# Substitutions in an antibody Fv against nitrite reductase

A loop phenylalanine stood out at the site where an antibody Fv met its target, a nitrite reductase from Actinomycetota (possibly a single domain of it). A leucine and a histidine followed it in the chain, and several glutamates lay nearby. Every effect on binding described here was predicted by computation, as was every structure, and none was measured.

Target sequence: MTTWTPVGKVSDFQVGSAKAIDLNGETICLVRNNKGFHAVTDACSHGAVSLSEGTVTEDGIECFLHGSEFNLETGVPKTPPAISAIDVFEVQITGDGDNAVVSVGI

Starting Fv: VH: QVQLVQSGAEVKKPGASVKVSCKASGYTKPEDQMHWVRQAPGQGLEWIGKIVPKYDVTHFNQKFEDRATLTVDRSTSTVYMELSSLRSEDTAVYYCAKYVGKGMRYWGQGTTVTVSS VL: DIQMTQSPSSLSASVGDRVTITCRTSGNVYYNLAWYQQKPGKAPKLLIYNANILEDAVPSRFSGSGSGTDYTLTISSLQPEDFATYYCQHNYKGIFTFGGGTKVEIK

Backbone model:
Amino acid sequence: MTTWTPVGKVSDFQVGSAKAIDLNGETICLVRNNKGFHAVTDACSHGAVSLSEGTVTEDGIECFLHGSEFNLETGVPKTPPAISAIDVFEVQITGDGDNAVVSVGI
Amino acid sequence: QVQLVQSGAEVKKPGASVKVSCKASGYTKPEDQMHWVRQAPGQGLEWIGKIVPKYDVTHFNQKFEDRATLTVDRSTSTVYMELSSLRSEDTAVYYCAKYVGKGMRYWGQGTTVTVSS
Amino acid sequence: DIQMTQSPSSLSASVGDRVTITCRTSGNVYYNLAWYQQKPGKAPKLLIYNANILEDAVPSRFSGSGSGTDYTLTISSLQPEDFATYYCQHNYKGIFTFGGGTKVEIK
């Protein structure tokens, strides 16, 4: 069963940003890139550091510890040393214009 | 609030080494990145390297990789930068900085290192 | 490695002027760019992170913009305390690089 939790307005998140959000005991890395919003597990699968403190790329997010980059649509590591995928969560945008709300499905 | 306090000024001869300390106080996380940046007289900022204290993982500017060493004493929340085989061009102010939330938000006061014969 | 060119290297301006400083990268840095202010004898101070997010307690006359390879720091109405040197900074694969700096001087 997917539980949808509002995490803010679209306007609260700048393009190129990543933010750690705690949802029911899960820490989620919410990324806004040029393609939209993405939600993945915040803990890097190689080292348990926060991906939200890493570098947003065109289609991924790069861990600051050893430089593993994860594809935001699939969670699959694009570069070593990580070999395990991270979880990807659905993101839903509801409402109009300036009041549009971002929700994450867990 | 986070404060970074660095060790005092150093005068060294060419060929020697210098070790600069940076002690963090206030609320700090051992997984946060600690960076070192230097500035030669009249020049711009130059990144030396970083350490992630919790994991003892380092990254260096390639220019310094063979001569710079970053270490941590987690019990005292102190990071050390050692630069060996000093030359006159290493004369600079050396800063430590704490990288938090996608920026170097907290800076030490700077340590002047003078290398002269 | 991604190269960074900051321009101009210096400029003269009067109080009240609009000042624009640019930072150009050799490859796309995807908004992973920060701006710092430094006054003589002092450590740098973070102004802008993530290309366009203003650091807390930084005056709203400072703004950042740009994308891809071209980024800009703007001071909308220069104040006496803004005469300083400004640096852009990006990171790529764990390696950090500062621009060459822009000294803003009183005209």

Numbering runs sequentially along each chain. Antibody residues carry the label VH or VL, and all others belong to the target.

In the starting model, VH covered the target's F64, L65 and H66 and reached E53 through CDR-H3. VL lay against V15 to S17, T55 to E58, and E62. Each round began from the best design so far, called the parent, and was judged against it.

## Round 1: VH V100T and VL K93I

With VH V100T in CDR-H3 and VL K93I in CDR-L3, predicted affinity fell sharply, and the parent was kept. VH V100 had only grazed the target's E53, whereas VL K93 had made a salt bridge and a backbone hydrogen bond with E62. The variant could not be placed reliably on the target. Losing the charge pair was a plausible cause, though neither substitution was tested alone.

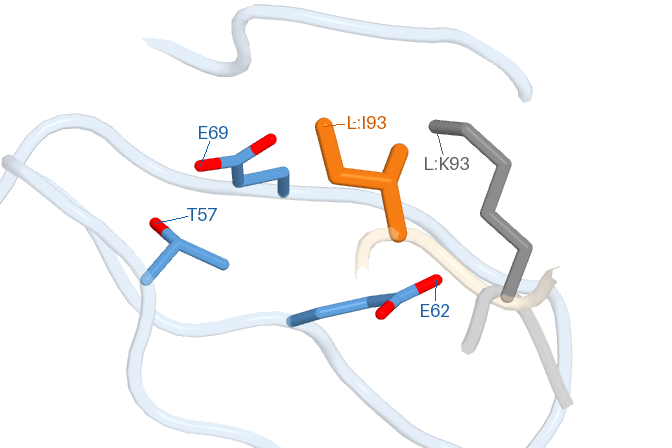
VL K93I near target T57, E62 and E69, with the old side chain gray, the new one orange and target residues blue. Only one of the repeated predictions is pictured each time, with dashes for its possible hydrogen bonds; some don't hold up in repeat predictions, and the text doesn't count them.

## Round 2: VH V100L and VL Y30W

Pairing VH V100L with VL Y30W in CDR-L1 was predicted to impair binding, so neither was retained. Leucine, like valine, scarcely reached the target's E53. Tryptophan kept the tyrosine's contacts with T57 and E58 and added N34. These contacts did not explain the decline.

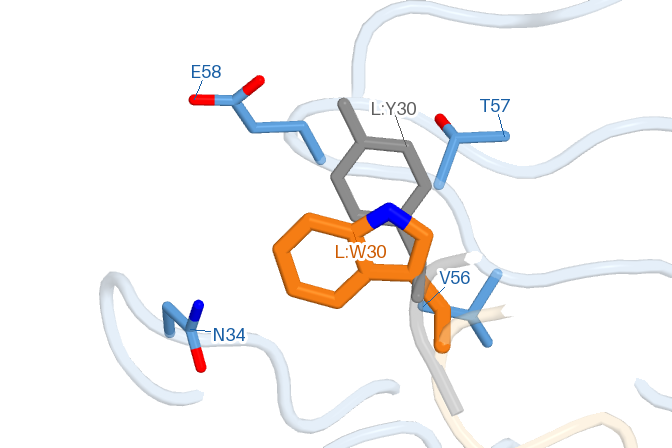
VL Y30W beside target N34, V56, T57 and E58.

## Round 3: VL Y31N

The CDR-L1 substitution VL Y31N made the Fv far less likely to bind, by the model, and was discarded. The tyrosine had rested against the target's V15 and G16, and with asparagine no dependable complex emerged. Glycine leaves its backbone accessible to a flat ring, and a short polar amide probably could not cover that surface.

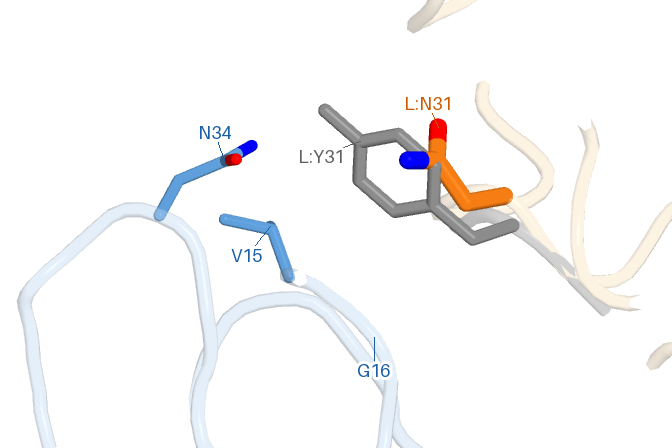
VL Y31N with target V15, G16 and N34.

## Round 4: VH Y55S and VL G94K

VH Y55S in CDR-H2 and VL G94K in CDR-L3 left predicted affinity about level, and the parent stayed. Serine kept the target's L65 but lost V49, while lysine only skimmed E62 and G67. Elsewhere, VH E31 met F64 and VL Y92 met T55 and T57, but VH K50 lost its hydrogen bond to F64, and VL N32 and VL N91 let go of T55. Gains and losses may have cancelled.

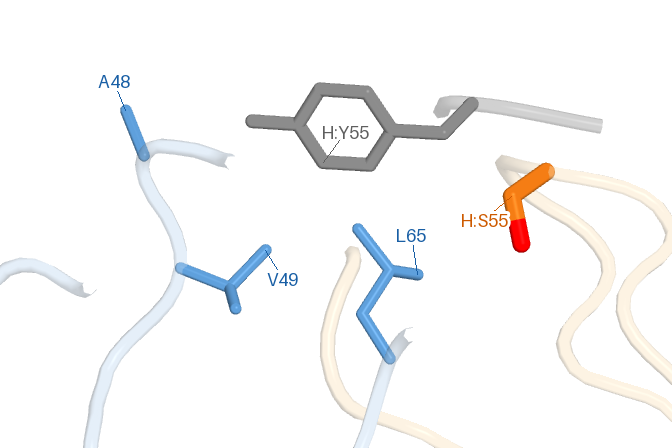
VH Y55S near target A48, V49 and L65.

## Round 5: VH V52L and VL N52D

Together, VH V52L in CDR-H2 and VL N52D in CDR-L2 were expected to reduce affinity, and both were dropped. Leucine touched the target's F64 and L65 as valine had, and aspartate gained a hydrogen bond to Q14. However, hydrogen bonds from VH K50 to F64 and VH G101 to E53 disappeared. VH E31 replaced VH Q33 against F64 and came close to E53, where repulsion between carboxylates may have added to the cost.

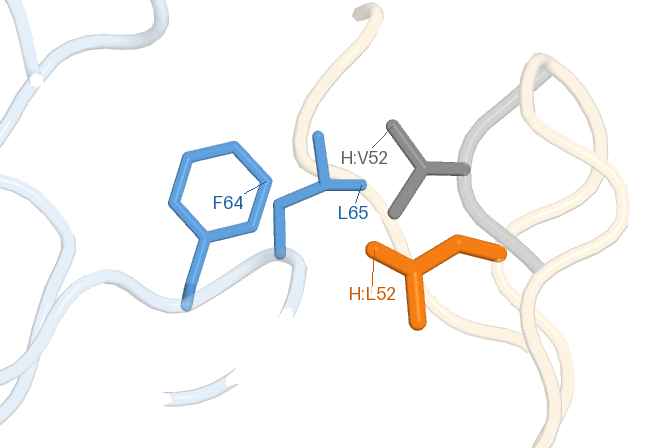
VH V52L beside target F64 and L65.

## Round 6: VL N91R

VL N91R, in CDR-L3, was predicted to impair binding severely and went no further. Asparagine had hydrogen-bonded to the target's T55. The variant gave no trustworthy bound structure, so the cause could only be inferred: a long, charged arginine may not have fitted where a compact amide had.

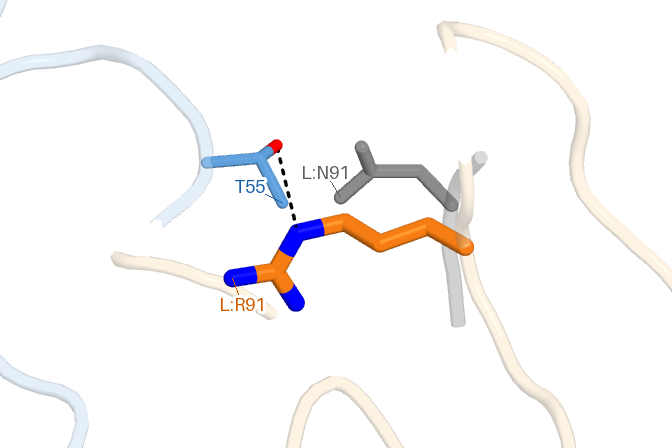
VL N91R next to target T55.

## Round 7: VH Y55V and VH V100L

Combining VH Y55V with VH V100L sent predicted affinity steeply down, leaving the parent in place. The tyrosine had covered the target's V49 and L65, and VH V100 had been marginal at E53. The variant's position on the target was too uncertain to interpret. Earlier designs containing VH Y55S or VH V100L had fared less badly, so the fault may have lain with the branched valine at VH 55 or with the combination.

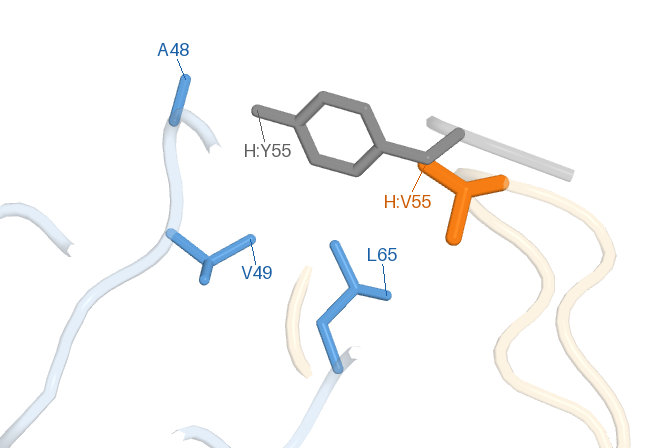
VH Y55V with target A48, V49 and L65.

## Round 8: VH G101R

After VH G101R in CDR-H3, the Fv was about as likely to bind as before, by the model, and the parent was retained. Both residues hydrogen-bonded to the target's E53 through their backbone. Arginine formed no salt bridge, a reminder that a positive charge placed near a glutamate need not pair with it.

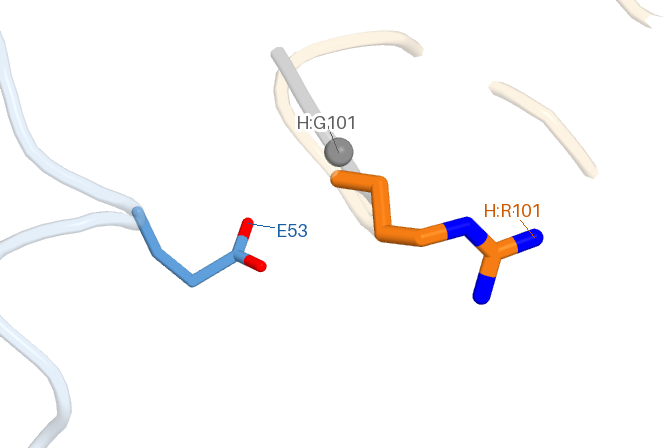
VH G101R near target E53.

## Round 9: VL N50L and VL G94Q

VL N50L in CDR-L2 and VL G94Q were expected to enhance affinity, and this design became the parent. Where glycine had hardly reached the target's E62, glutamine hydrogen-bonded to E62 and the C63 backbone and leaned against F64. Leucine gave up the asparagine's hydrogen bond to the G16 backbone and only brushed G16 and S17. VH K102 gained a bond to the S52 backbone as VH G101 lost its bond to E53. Glutamine's amide, which both donates and accepts hydrogen bonds, offered a possible explanation, but its share was not isolated.

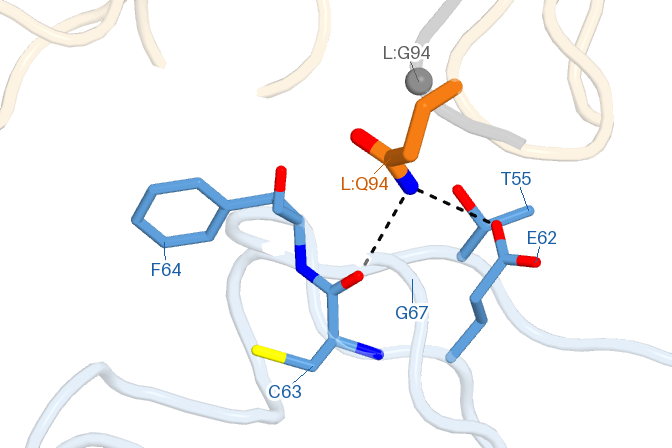
VL G94Q among target T55, E62, C63, F64 and G67.

## Round 10: VH E31Q and VL N52Q

With VH E31Q in CDR-H1 and VL N52Q, predicted affinity rose, and both were carried forward. VH E31 had made only glancing contact with the target's F64, while VH Q31 settled against both E53 and F64. VL Q52, a methylene longer than asparagine, turned a faint contact with Q14 into packing and a hydrogen bond. VL Y31 also gained N34, and VH V52 lost F64. Removing a negative charge near E53 and extending toward Q14 could each have helped.

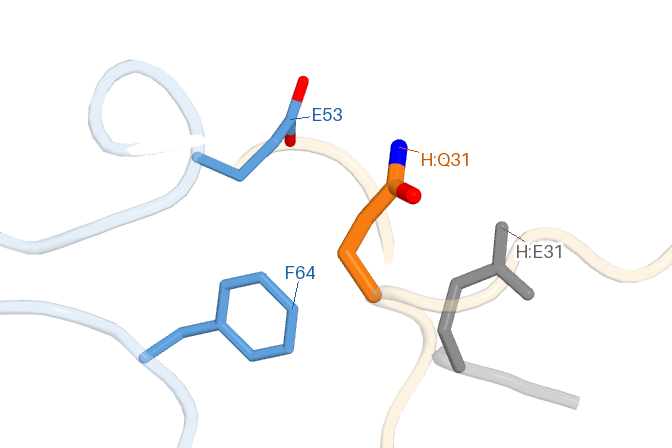
VH E31Q with target E53 and F64, the old binder laid onto the new pose.

## Round 11: VH G103A

VH G103A in CDR-H3 had no clear effect on predicted binding and was not adopted. Neither residue made lasting contact with the target. The added methyl group seemed tolerated, although VL L50 slipped away from the target's S17.

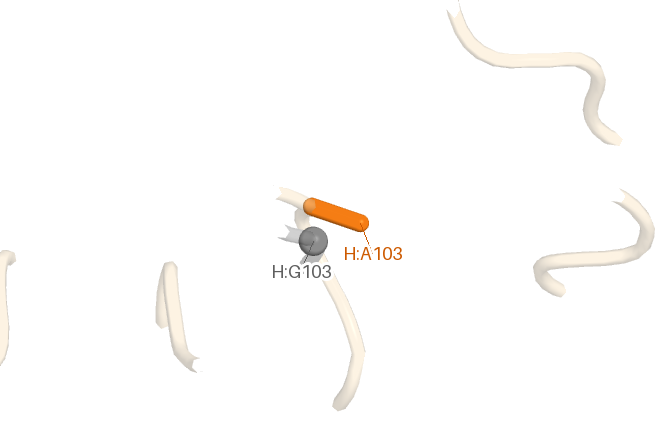
VH G103A, with no target residue close enough to draw.

## Round 12: VL Y31V

VL Y31V was expected to reduce affinity, so the tyrosine stayed. In the parent it lay across the target's V15, G16 and N34 and hydrogen-bonded to N34. Valine managed only slight contact with V15 and G16. Taken with round 3, this suggested that a small side chain, polar or hydrophobic, lacked the ring's reach.

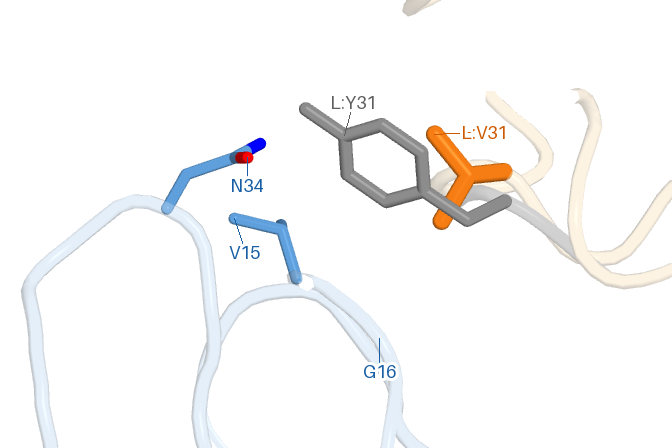
VL Y31V beside target V15, G16 and N34.

## Round 13: VL I95T

The CDR-L3 substitution VL I95T was predicted to improve binding and joined the parent. Neither isoleucine nor threonine consistently touched the target. Instead, VH K50 gained a hydrogen bond to the target's F64 backbone and VL Y92 came against T55 and T57, while bonds from VL N91 to T55 and VL Q94 to E62 were lost. The benefit was presumably indirect, perhaps through a change in how the loop sat.

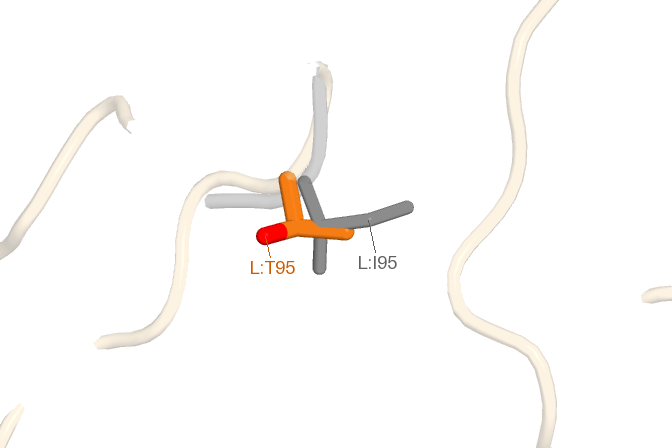
VL I95T, with no target residue near enough to be shown.

## Round 14: VH V52P and VL Y30L

An Fv carrying VH V52P and VL Y30L was less likely to bind, by the model, and was set aside. Proline contacted the target's F64 in place of L65. Leucine touched V56 and T57 but lost the tyrosine's packing and hydrogen bond with E58, and neighbouring VL Y31 lost its hold on N34. New contacts from VH K102 to the E53 backbone and VL K93 to E62 apparently did not compensate.

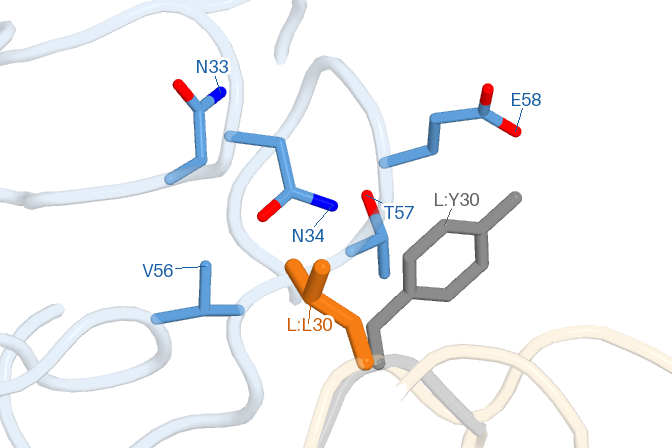
VL Y30L near target N33, N34, V56, T57 and E58.

## Round 15: VH V57L and VL Y30A

When VH V57L in CDR-H2 accompanied VL Y30A, predicted affinity fell, and the parent stood. Leucine preserved contact with the target's L65 and H66, while alanine kept T57 but lost E58. VH Q31 gained a hydrogen bond to E53, but VH K50 lost its bond to F64, VH V52 left L65, and VL Y92 left T55. Either the missing ring or extra bulk in CDR-H2 could have been responsible.

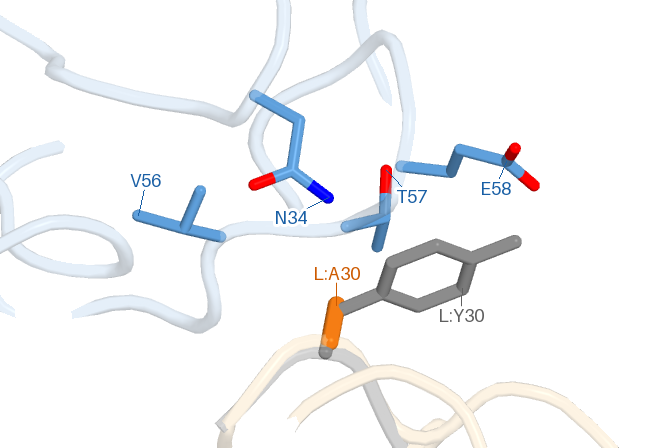
VL Y30A with target N34, V56, T57 and E58.

## Round 16: VL N32D and VL L50M

VL N32D in CDR-L1 and VL L50M were expected to reduce affinity greatly, and neither was kept. Aspartate hydrogen-bonded to the target's T55 but lost the asparagine's bond to the V56 backbone. Methionine exchanged contact with S17 for a bond from its own backbone to Q14. VL Y31 lost packing against G16 and N34, and VH K50 lost its bond to F64, although VL Q94 regained E62. Replacing a hydrogen-bond donor with a negative charge on an acidic surface was a plausible, unproven cause.

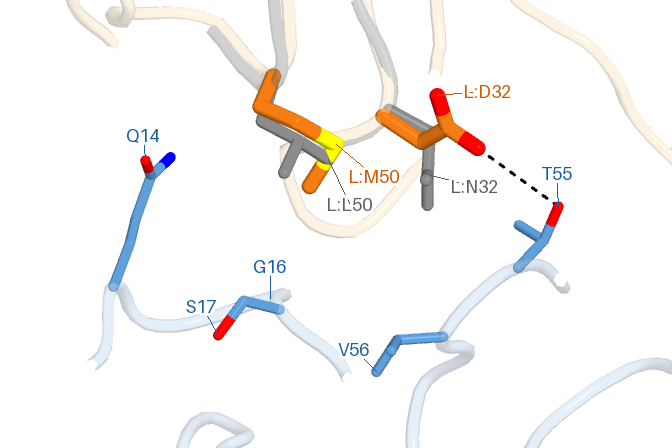
VL L50M and VL N32D with target Q14, G16, S17, T55 and V56.

## Round 17: VL Q52S

VL Q52S left predicted affinity essentially unchanged, and glutamine remained. In this parent, glutamine rested against the target's Q14, whereas serine hydrogen-bonded to it. One interaction seemed to stand in for the other.

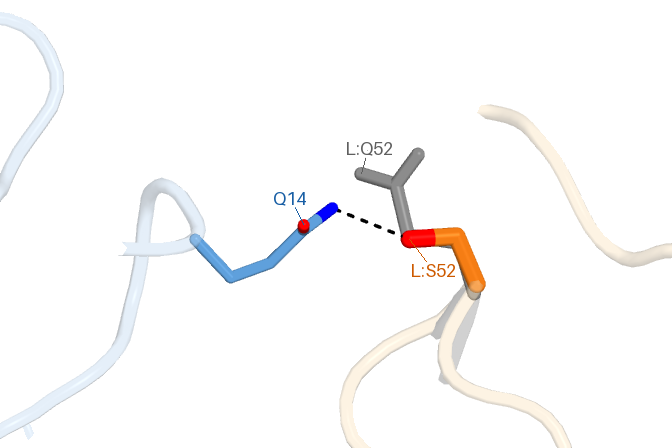
VL Q52S next to target Q14.

## Round 18: VL Y31F and VL Y92T

VL Y31F with VL Y92T in CDR-L3 was predicted to impair binding, and the pair was rejected. Phenylalanine, lacking the hydroxyl, kept the target's V15 but lost G16 and N34. Threonine gave up the packing against T55 and T57. Hydrogen bonds returned from VL N91 to T55 and VL Q94 to E62, while those from VH K50 and VL Q94 to the F64 backbone vanished. Either tyrosine, or both, may have mattered.

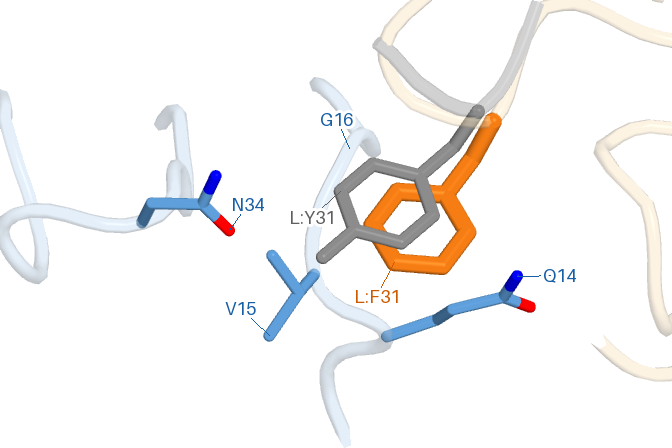
VL Y31F beside target Q14, V15, G16 and N34.

## The final design

The best design came from round 13 and carried VH E31Q, VL N50L, VL N52Q, VL G94Q and VL I95T. By the model, it was far more likely to bind than the starting Fv, and its interface was predicted with confidence.

Final Fv: VH: QVQLVQSGAEVKKPGASVKVSCKASGYTKPQDQMHWVRQAPGQGLEWIGKIVPKYDVTHFNQKFEDRATLTVDRSTSTVYMELSSLRSEDTAVYYCAKYVGKGMRYWGQGTTVTVSS VL: DIQMTQSPSSLSASVGDRVTITCRTSGNVYYNLAWYQQKPGKAPKLLIYLAQILEDAVPSRFSGSGSGTDYTLTISSLQPEDFATYYCQHNYKQTFTFGGGTKVEIK

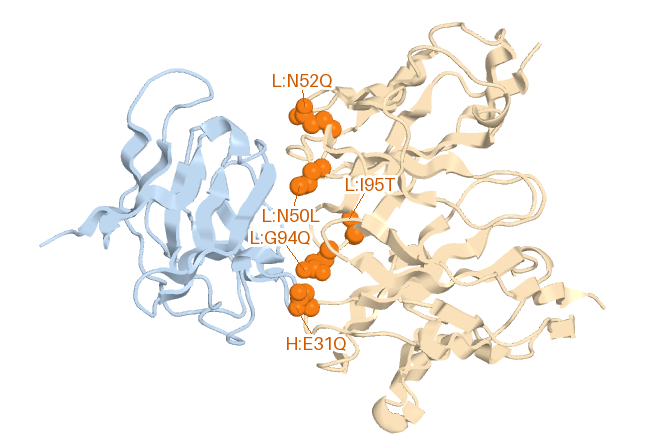
The whole final complex, with the target pale blue, the binder pale orange and side chains that differ from the start as orange spheres.

## What this target wants from a binder

The predictions favored tyrosines across the VL side of the interface. The clearest case was VL Y31, over the target's V15, G16 and N34. Paired substitutions also supported VL Y30 at T57 and E58, and VL Y92 at T55 and T57. Around L65, the favored design kept the hydrophobic set of VH V52, VH Y55 and VH V57, and pairs that enlarged either valine fared worse.

Near the target's glutamates, the predictions favored neutral amides at VH 31, VL 32, VL 91 and VL 94, together with the existing lysines. VL K93 ended in a salt bridge with E69, while VH K50, VH K102 and VL Q94 hydrogen-bonded to the target's backbone. Glutamine or serine suited VL 52 beside Q14, and threonine was preferred to isoleucine at VL 95, just outside the contact surface.

The predictions argued most directly against shrinking VL Y31 or putting arginine at VL 91. With less certainty, because the substitutions came in pairs, they disfavored acidic residues at VH 31 or VL 32, valine at VH 55, and the loss of VL K93. Although the site was acidic, added positive charge brought no predicted gain wherever it was tried.